Biochemist: The target is a viral A-type inclusion protein from Phnomibacter, possibly just one domain of it, and the binder is a helical minibinder of 89 residues.

Target: MKTTVWALLALLSLAACKSNPKETSNTETSTAAAIPATLEDSMYKLVIAMHDEAMPKMNQLKGLQKTAQQQIDSLKATKNKANEMLMIRLEKVKLQLAAAEKGMDDWMAQFEPDPQQPTSEERGAYFKDQYEKAKVMRDNIFISLDSAAAIIR

Starting binder: DEEDEEELAAIREMVALLRARFRIAEEAGDEAMLRRVLELFRLILRRFQRFQANADDDDDLEDEVDEVAALLRRIFWAYLRNRERRRQQ

Predicted structure:
């Protein structure tokens, strides 16, 4: 565990000391630029569209989590058992918002815009799978915002 | 514990270094450096979130992890925009 942070520091040092060579495409058999657009290009654009639709909501997601926590804290300070169900609902929505925010971060952590598959068809299949995952991530963000709008004012 | 404090300090140092590299790479439009910074931030955020999960009542640490996650999103966005611009040339 503790040595892994040292490995990360070493990797940064290498990047800082060298100009980055442009990565050369290992595949020259593709005519992906030919018209009409390839599955690879089409699926890539759909993936990016899901990300671009969700990304502007990230500040709102975080702000609502903080507002929910502030309301929970205020209700706790009253020490009034009648507030118990409202606090439970607020905690549930806070966790839903946090999970949606983490969903964006988790998706970004594994999405590779330059996948290593050798053919355009294989890269297209990767992006199609990634589009389905990105759509779930986007939908969860919008669902969490709707849930928050119902209870946080 | 003191070993966890040392790892946390190393994580914070790496975040500071990567933030500086991001500014340079973003200004220069250096797609390859943005990709490398993105990859390293992915690893750092995962480690930082692990620390935050073990210290659930530390609001300052939670805020710090949130700032790193927000930075990762900006880096990811910058990389994608530079990649798309290059593809259109």
């Amino acid at each position: 565990m503790k040595t892994t942070v040292w490995a990360l520091l070493a990797l940064l040092s290498l990047a800082a000391c060298k100009s980055n060579p442009k990565e050369t495409s290992n595949t020259e058999t593709s005519t992906a630029a030919a018209i009409p657009a390839t599955l690879e290009d089409s699926m890539y654009k759909l993936v990016i569209a899901m990300h671009d639709e969700a990304m502007p909501k990230m500040n709102q997601l975080k702000g609502l989590q903080k507002t929910a926590q502030q309301q929970i804290d205020s209700l706790k300070a009253t020490k009034n058992k009648a507030n118990e169900m409202l606090m439970i609902r607020l905690e549930k929505v806070k966790l839903q918002l946090a999970a949606a925010e983490k969903g964006m971060d988790d998706w970004m952590a594994q999405f590779e815009p330059d996948p290593q598959q050798p053919t355009s068809e294989e890269r297209g299949a990767y992006f199609k799978d990634q589009y389905e995952k990105a759509k779930v991530m986007r939908d969860n963000i919008f669902i969490s915002l709707d849930s928050a709008a119902a209870i946080i004012r | 514990d003191e070993e966890d404090e040392e790892e946390l300090a190393a994580i914070r140092e790496m975040v500071a270094l990567l933030r500086a590299r991001f500014r340079i790479a973003e200004e220069a439009g250096d797609e390859a450096m943005l990709r490398r910074v993105l990859e390293l931030f992915r690893l750092i955020l995962r480690r930082f979130q692990r620390f935050q999960a073990n210290a659930d009542d530390d609001d300052d640490l939670e805020d710090e992890v949130d700032e790193v996650a927000a930075l990762l999103r900006r880096i990811f966005w910058a990389y994608l925009r530079n990649r798309e611009r290059r593809r259109q040339q």

What is the site like?

Structural biologist: It is mostly helical, mixing methionines and aromatic residues with charged side chains, and includes the target's loop from Phe111 to Asp114. All structures and binding outcomes here are predictions, with no affinity measurements behind them. Each step edits the best design so far, which we call the parent.

Biochemist: We begin in the binder's second helix, with tyrosine in place of Arg50. What happens?

Structural biologist: The modelled interface is essentially unchanged. Neither side chain makes lasting contact with the target, so the parent stays.

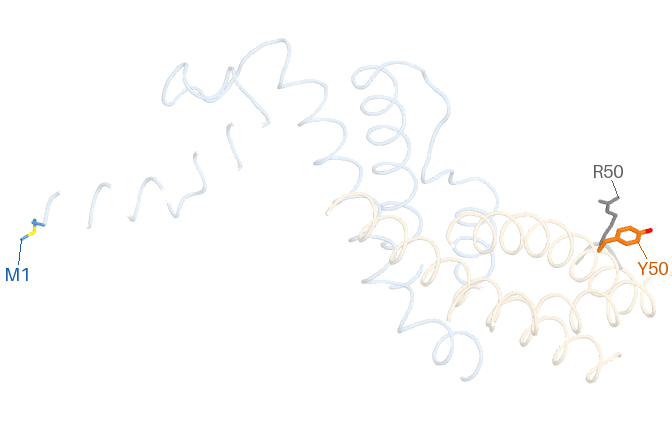
Tyrosine in place of Arg50 near target Met1, with the old side chain gray, the new one orange and target residues blue. In every panel, a dashed line is a polar contact in that particular model; the description keeps to bonds found in a majority of the models.

Biochemist: What about phenylalanine in place of Leu38 in that helix, with glutamate in place of Asp63 in the third?

Structural biologist: The modelled interface improves, and this becomes the parent. Leu38 had no stable partner, whereas the larger ring grazes the target's Met108 and Pro113. Glu63 loses the aspartate's salt bridge to target Lys66. These contacts hardly explain the gain, and neither edit can be credited alone.

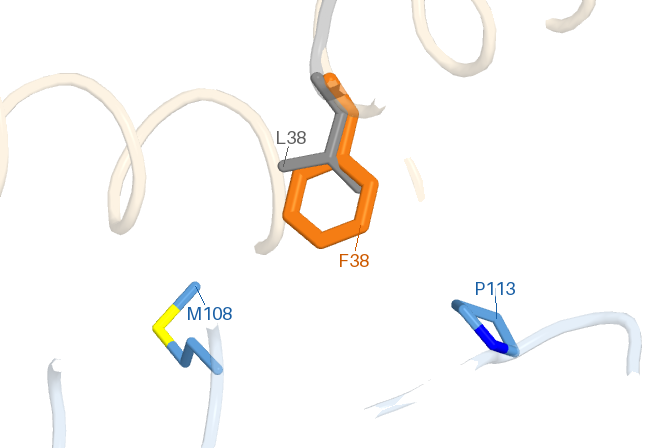
Phenylalanine in place of Leu38, with target Met108 and Pro113.

Biochemist: And serine in place of Arg46, with valine in place of Arg73?

Structural biologist: The modelled interface deteriorates sharply, leaving no reliable pose, so we keep the parent. There, Arg46 hydrogen-bonds to the backbone of target Ala109. Arg73, on the third helix, lies against the target's Met55, Met58 and Met108 while forming salt bridges with Glu101 and Asp105. Valine offers neither that reach nor that charge, though either edit could contribute.

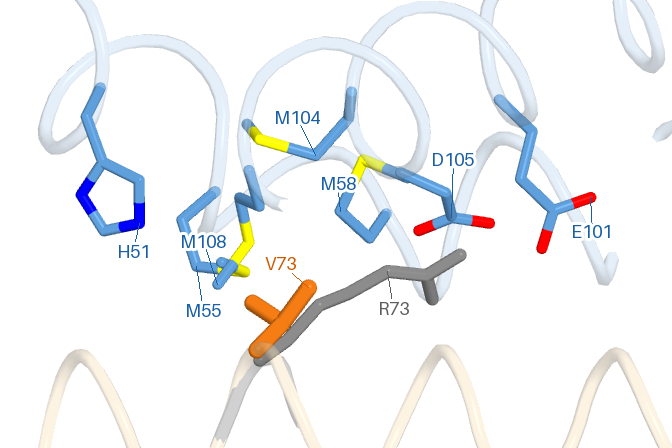
Valine in place of Arg73, overlaid on the parent's pose, with target Met55, Met58, Glu101, Asp105 and Met108.

Biochemist: Farther along the third helix, how do methionine in place of Phe76 and glycine in place of Arg87 fare?

Structural biologist: The modelled interface deteriorates severely, with no trustworthy placement, and both are dropped. Phe76 nestles among the target's His51, Trp107, Met108 and Phe111, which flexible methionine may fit less well. Arg87 was merely near the like-charged target Lys45, but glycine could also weaken the helix.

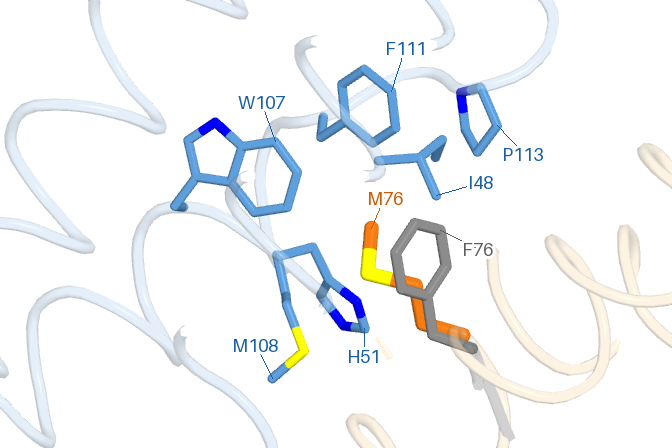
Methionine in place of Phe76, with target His51, Trp107, Met108 and Phe111.

Biochemist: What does leucine in place of Glu84 do on its own?

Structural biologist: It improves the modelled interface and is carried forward. The glutamate, on the third helix, had no steady partner; leucine settles against the target's Tyr44 and Ile48. Covering those greasy side chains probably helps, although the pose also shifts and the binder's Arg83 loses its hydrogen bond to Tyr44.

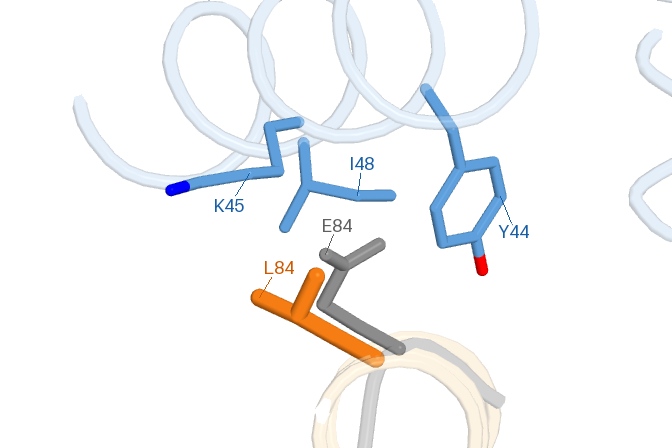
Leucine in place of Glu84, the old binder overlaid on the new pose, with target Tyr44, Lys45 and Ile48.

Biochemist: Next come tyrosine in place of Arg35 and asparagine in place of Arg73.

Structural biologist: The modelled interface deteriorates greatly and no convincing pose emerges, so the parent stands. Arg35, on the second helix, paired with Glu112 and Asp114 in the target's loop, and Arg73 with Glu101 and Asp105. Removing positive charge opposite both acidic patches is a plausible cause.

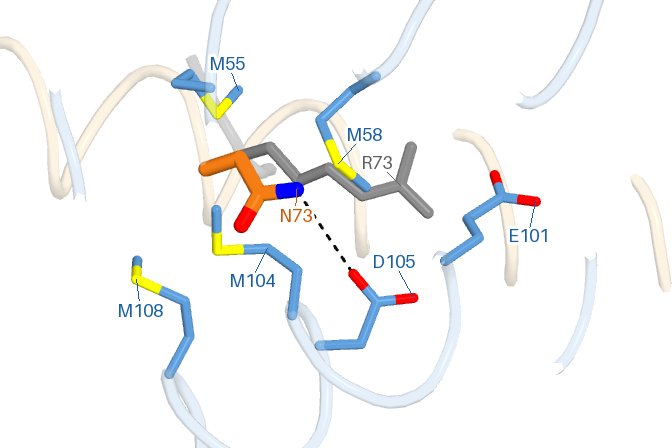
Asparagine in place of Arg73, with target Met55, Met58, Glu101, Asp105 and Met108.

Biochemist: Suppose we have lysine in place of Arg73 and methionine in place of Leu80?

Structural biologist: Again the modelled interface deteriorates badly, without a dependable pose, and neither edit is kept. Lysine retains the charge but lacks arginine's broad, flat tip. Leu80, also on the third helix, rested against the target's Ile48, His51, Phe111 and Pro113. Either shape may matter.

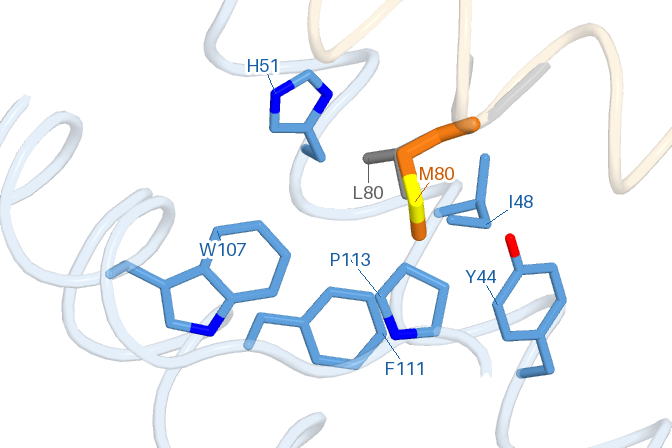
Methionine in place of Leu80, overlaid on the parent's pose, with target Ile48, His51, Phe111 and Pro113.

Biochemist: And glycine in place of Asp66, with leucine in place of Arg73?

Structural biologist: The modelled interface deteriorates steeply, the placement becomes uncertain, and the parent remains. Leucine might suit the target's methionines but cannot pair with its acids. Glycine cannot replace Asp66's salt bridge to target Lys62, and may loosen the third helix.

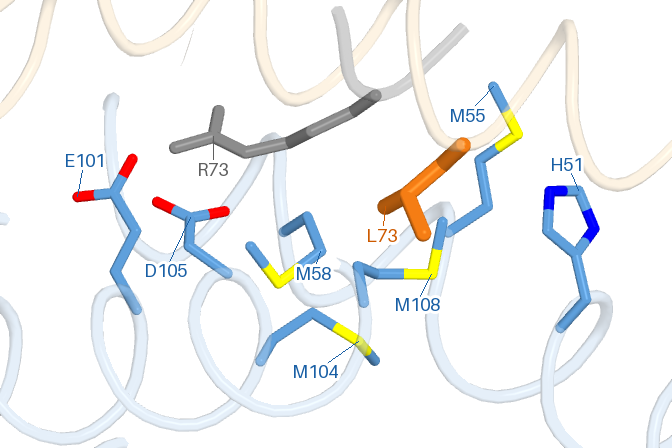
Leucine in place of Arg73, with target Met55, Met58, Glu101 and Asp105.

Biochemist: Over in the first helix, what about glutamine in place of Glu3?

Structural biologist: The modelled interface holds level, so the edit is left behind. Glutamate leaned on target Lys2 and glutamine only brushes it, suggesting that this contact matters little.

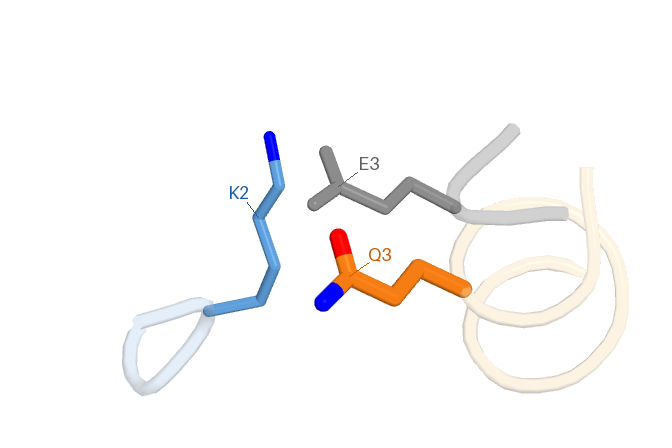
Glutamine in place of Glu3, with target Lys2.

Biochemist: Back in the third helix, we have arginine in place of Leu72 and histidine in place of Leu80.

Structural biologist: The modelled interface deteriorates, and we stay with the parent. Leu72 only skimmed target Met108, and arginine does little more. His80 hydrogen-bonds to target Tyr44 and still meets Ile48, Phe111 and Pro113, but loses His51. A polar ring may suit this largely hydrophobic patch less than leucine, though its effect is not isolated.

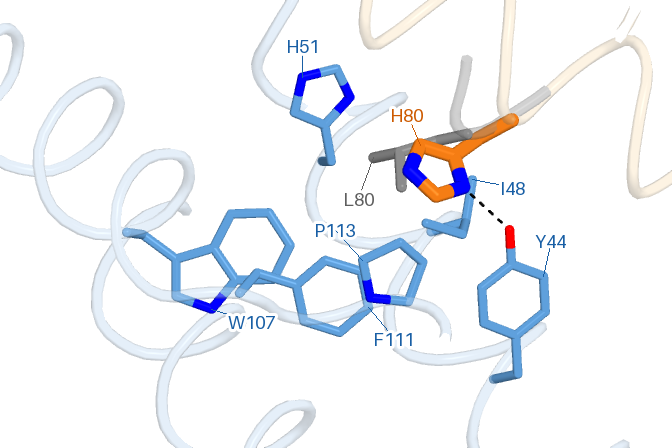
Histidine in place of Leu80, with target Tyr44, Ile48, His51, Phe111 and Pro113.

Biochemist: How about methionine in place of Gln49, with aspartate in place of Glu63?

Structural biologist: The modelled interface improves greatly, giving a new parent. Gln49 had no stable contact, while methionine extends from the second helix to lie along the target's Asp105 and Asp106. The restored Asp63 regains its salt bridge to target Lys66. The pose shifts too: binder Arg42 pairs with target Glu112, and first-helix contacts near the target's N-terminus fall away. The gain cannot be divided between the edits.

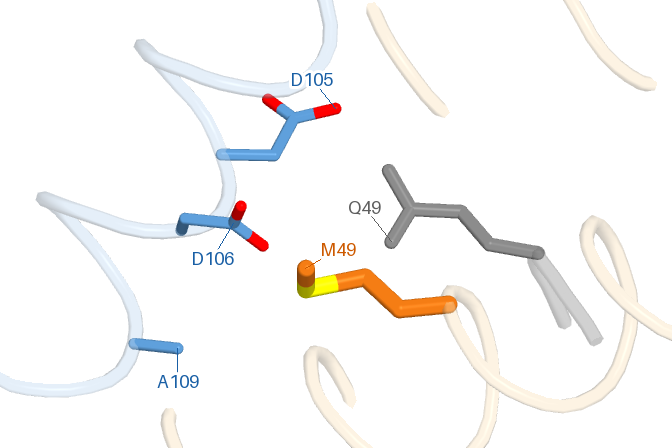
Methionine in place of Gln49, the old binder overlaid on the new pose, with target Asp105, Asp106 and Ala109.

Biochemist: Then methionine in place of Arg42 and serine in place of Phe76?

Structural biologist: Here the modelled interface deteriorates drastically, with no credible pose, and both are discarded. Arg42 hydrogen-bonded to the target backbone at Ala109 and Phe111 besides pairing with Glu112; methionine's side chain can do neither. Serine is probably too small for Phe76's aromatic surroundings.

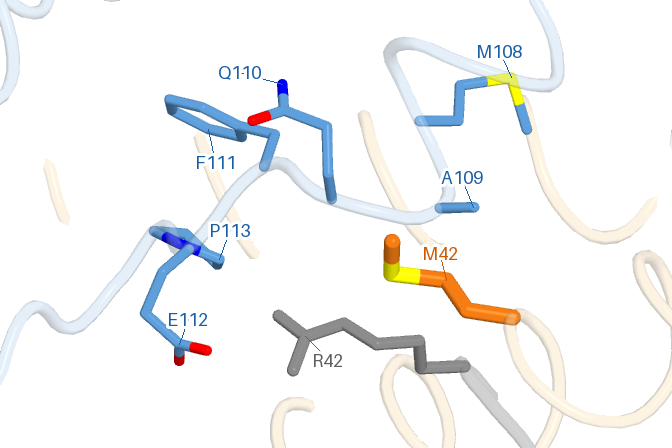
Methionine in place of Arg42, overlaid on the parent's pose, with target Ala109, Phe111 and Glu112.

Biochemist: What follows from serine in place of Phe41, in the second helix?

Structural biologist: The modelled interface is about as good as before, despite a shifted pose, and the parent is retained. The ring only grazed target Met108, so serine's lack of contact apparently costs little.

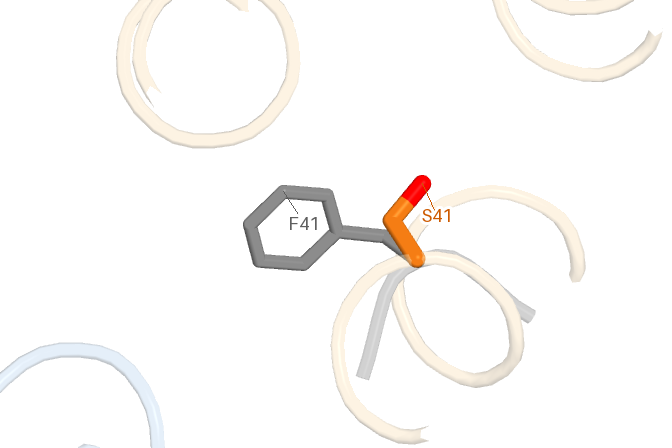
Serine in place of Phe41, the old binder overlaid on the new pose, with no target residue close enough to draw.

Biochemist: And glutamate in place of Asp4, with tyrosine in place of Leu34?

Structural biologist: There is no real change in the modelled interface, and neither is adopted. These positions, in the first and second helices, make no lasting target contact before or after.

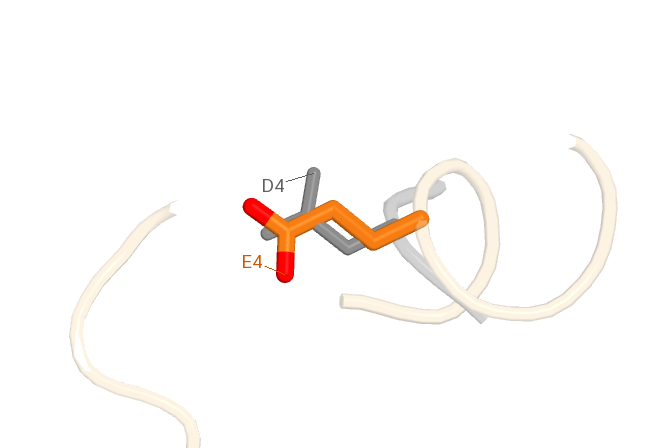
Glutamate in place of Asp4, with no target residue near enough to show.

Biochemist: What about isoleucine in place of Arg46 and methionine in place of Arg83?

Structural biologist: The modelled interface comes out much the same, so the parent stays. Ile46 loses the hold on target Ala109. Met83 still lies against the target's Tyr44 and Pro113 but gives up salt bridges to Glu40 and Asp114. Binder Arg35 now pairs with Asp114, which may compensate. Tolerance at 46 also points toward Val73 as the likelier problem earlier.

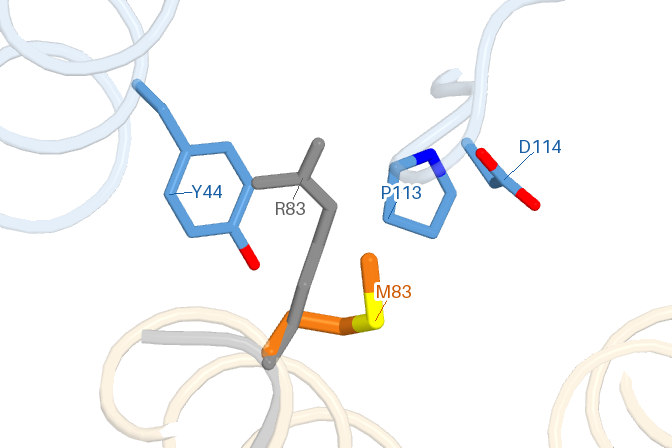
Methionine in place of Arg83, the old binder overlaid on the new pose, with target Tyr44, Pro113 and Asp114.

Biochemist: Now consider leucine in place of Arg42 and tyrosine in place of Asp66.

Structural biologist: The modelled interface deteriorates markedly, and the pair is dropped. In a shifted pose, Leu42 touches target Ala109 but loses arginine's hydrogen bonds and salt bridge. Tyr66 hydrogen-bonds to the target's Asn59 and Met58 backbone, giving up salt bridges to Lys62 and Lys66. The new bonds seemingly cannot repay those losses.

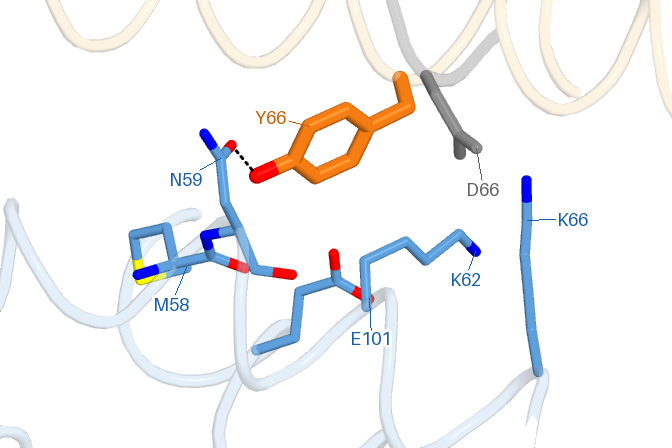
Tyrosine in place of Asp66, with target Met58, Asn59, Lys62 and Lys66.

Biochemist: How do proline in place of Met49 and tyrosine in place of Arg73 fare?

Structural biologist: The modelled interface deteriorates by a wide margin, so the parent holds. The pose shifts, and proline loses the contacts with target Asp105 and Asp106; it may also kink the helix. Tyr73 still covers the target's methionines and hydrogen-bonds to Asp105, but forms no salt bridges. Either edit could be responsible.

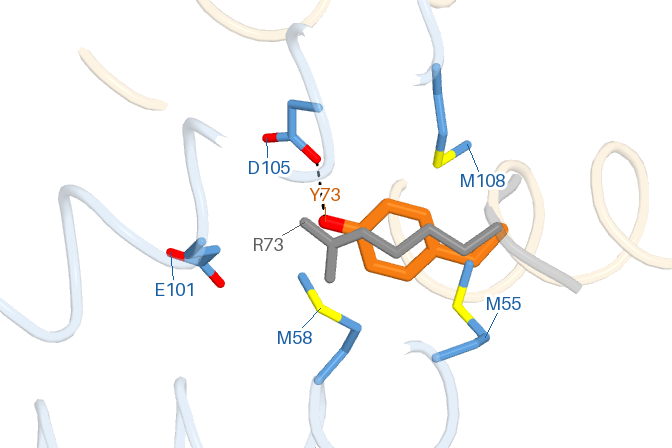
Tyrosine in place of Arg73, the old binder overlaid on the new pose, with target Met55, Met58, Glu101, Asp105 and Met108.

Biochemist: And glutamine in place of Arg87?

Structural biologist: The modelled interface neither improves nor deteriorates appreciably, and we keep the parent. Salt bridges to the target's Glu40 and Asp41 give way to a hydrogen bond with Asp41's backbone, while binder Arg86 pairs with target Asp114. Charge at 87 appears dispensable.

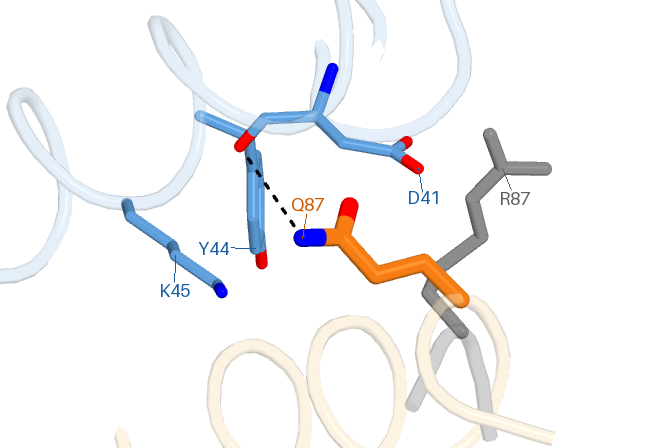
Glutamine in place of Arg87, with target Asp41, Tyr44 and Lys45.

Biochemist: Which design is best overall?

Structural biologist: The one carrying Phe38, Met49 and Leu84, with Asp63 restored. Its modelled interface is confidently predicted and greatly improved over the start.

Final binder: DEEDEEELAAIREMVALLRARFRIAEEAGDEAMLRRVFELFRLILRRFMRFQANADDDDDLEDEVDEVAALLRRIFWAYLRNRLRRRQQ

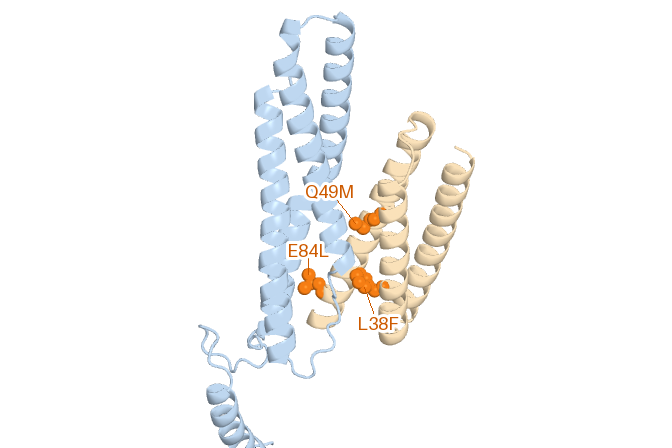
The whole final complex, target pale blue and binder pale orange, with side chains that differ from the start as orange spheres.

Biochemist: So what does this target want from a binder?

Structural biologist: The predictions favor a third helix with hydrophobic side chains along the site: aromatic Phe76 against the target's Trp107 and Phe111, Leu80 against Ile48, and Leu84 on Tyr44. Leu84 is the only gain traced to a single edit.

They also favor complementary charges around that strip. Binder Arg73 spans the target's methionines to reach Glu101 and Asp105, Arg42 grips the backbone and Glu112 at the loop, and Asp63 and Asp66 face the target's lysines. On the second helix, Phe38 and Met49 add contact where there was none. Positions 41, 46, 50, 83 and 87 look more forgiving.

The predictions argue against replacing the binder's Arg73, even with lysine, or its Arg42, Asp66, Phe76 or Leu80, and against glycine or proline within these helices. Those warnings all come from paired edits, so each position's own share remains an inference.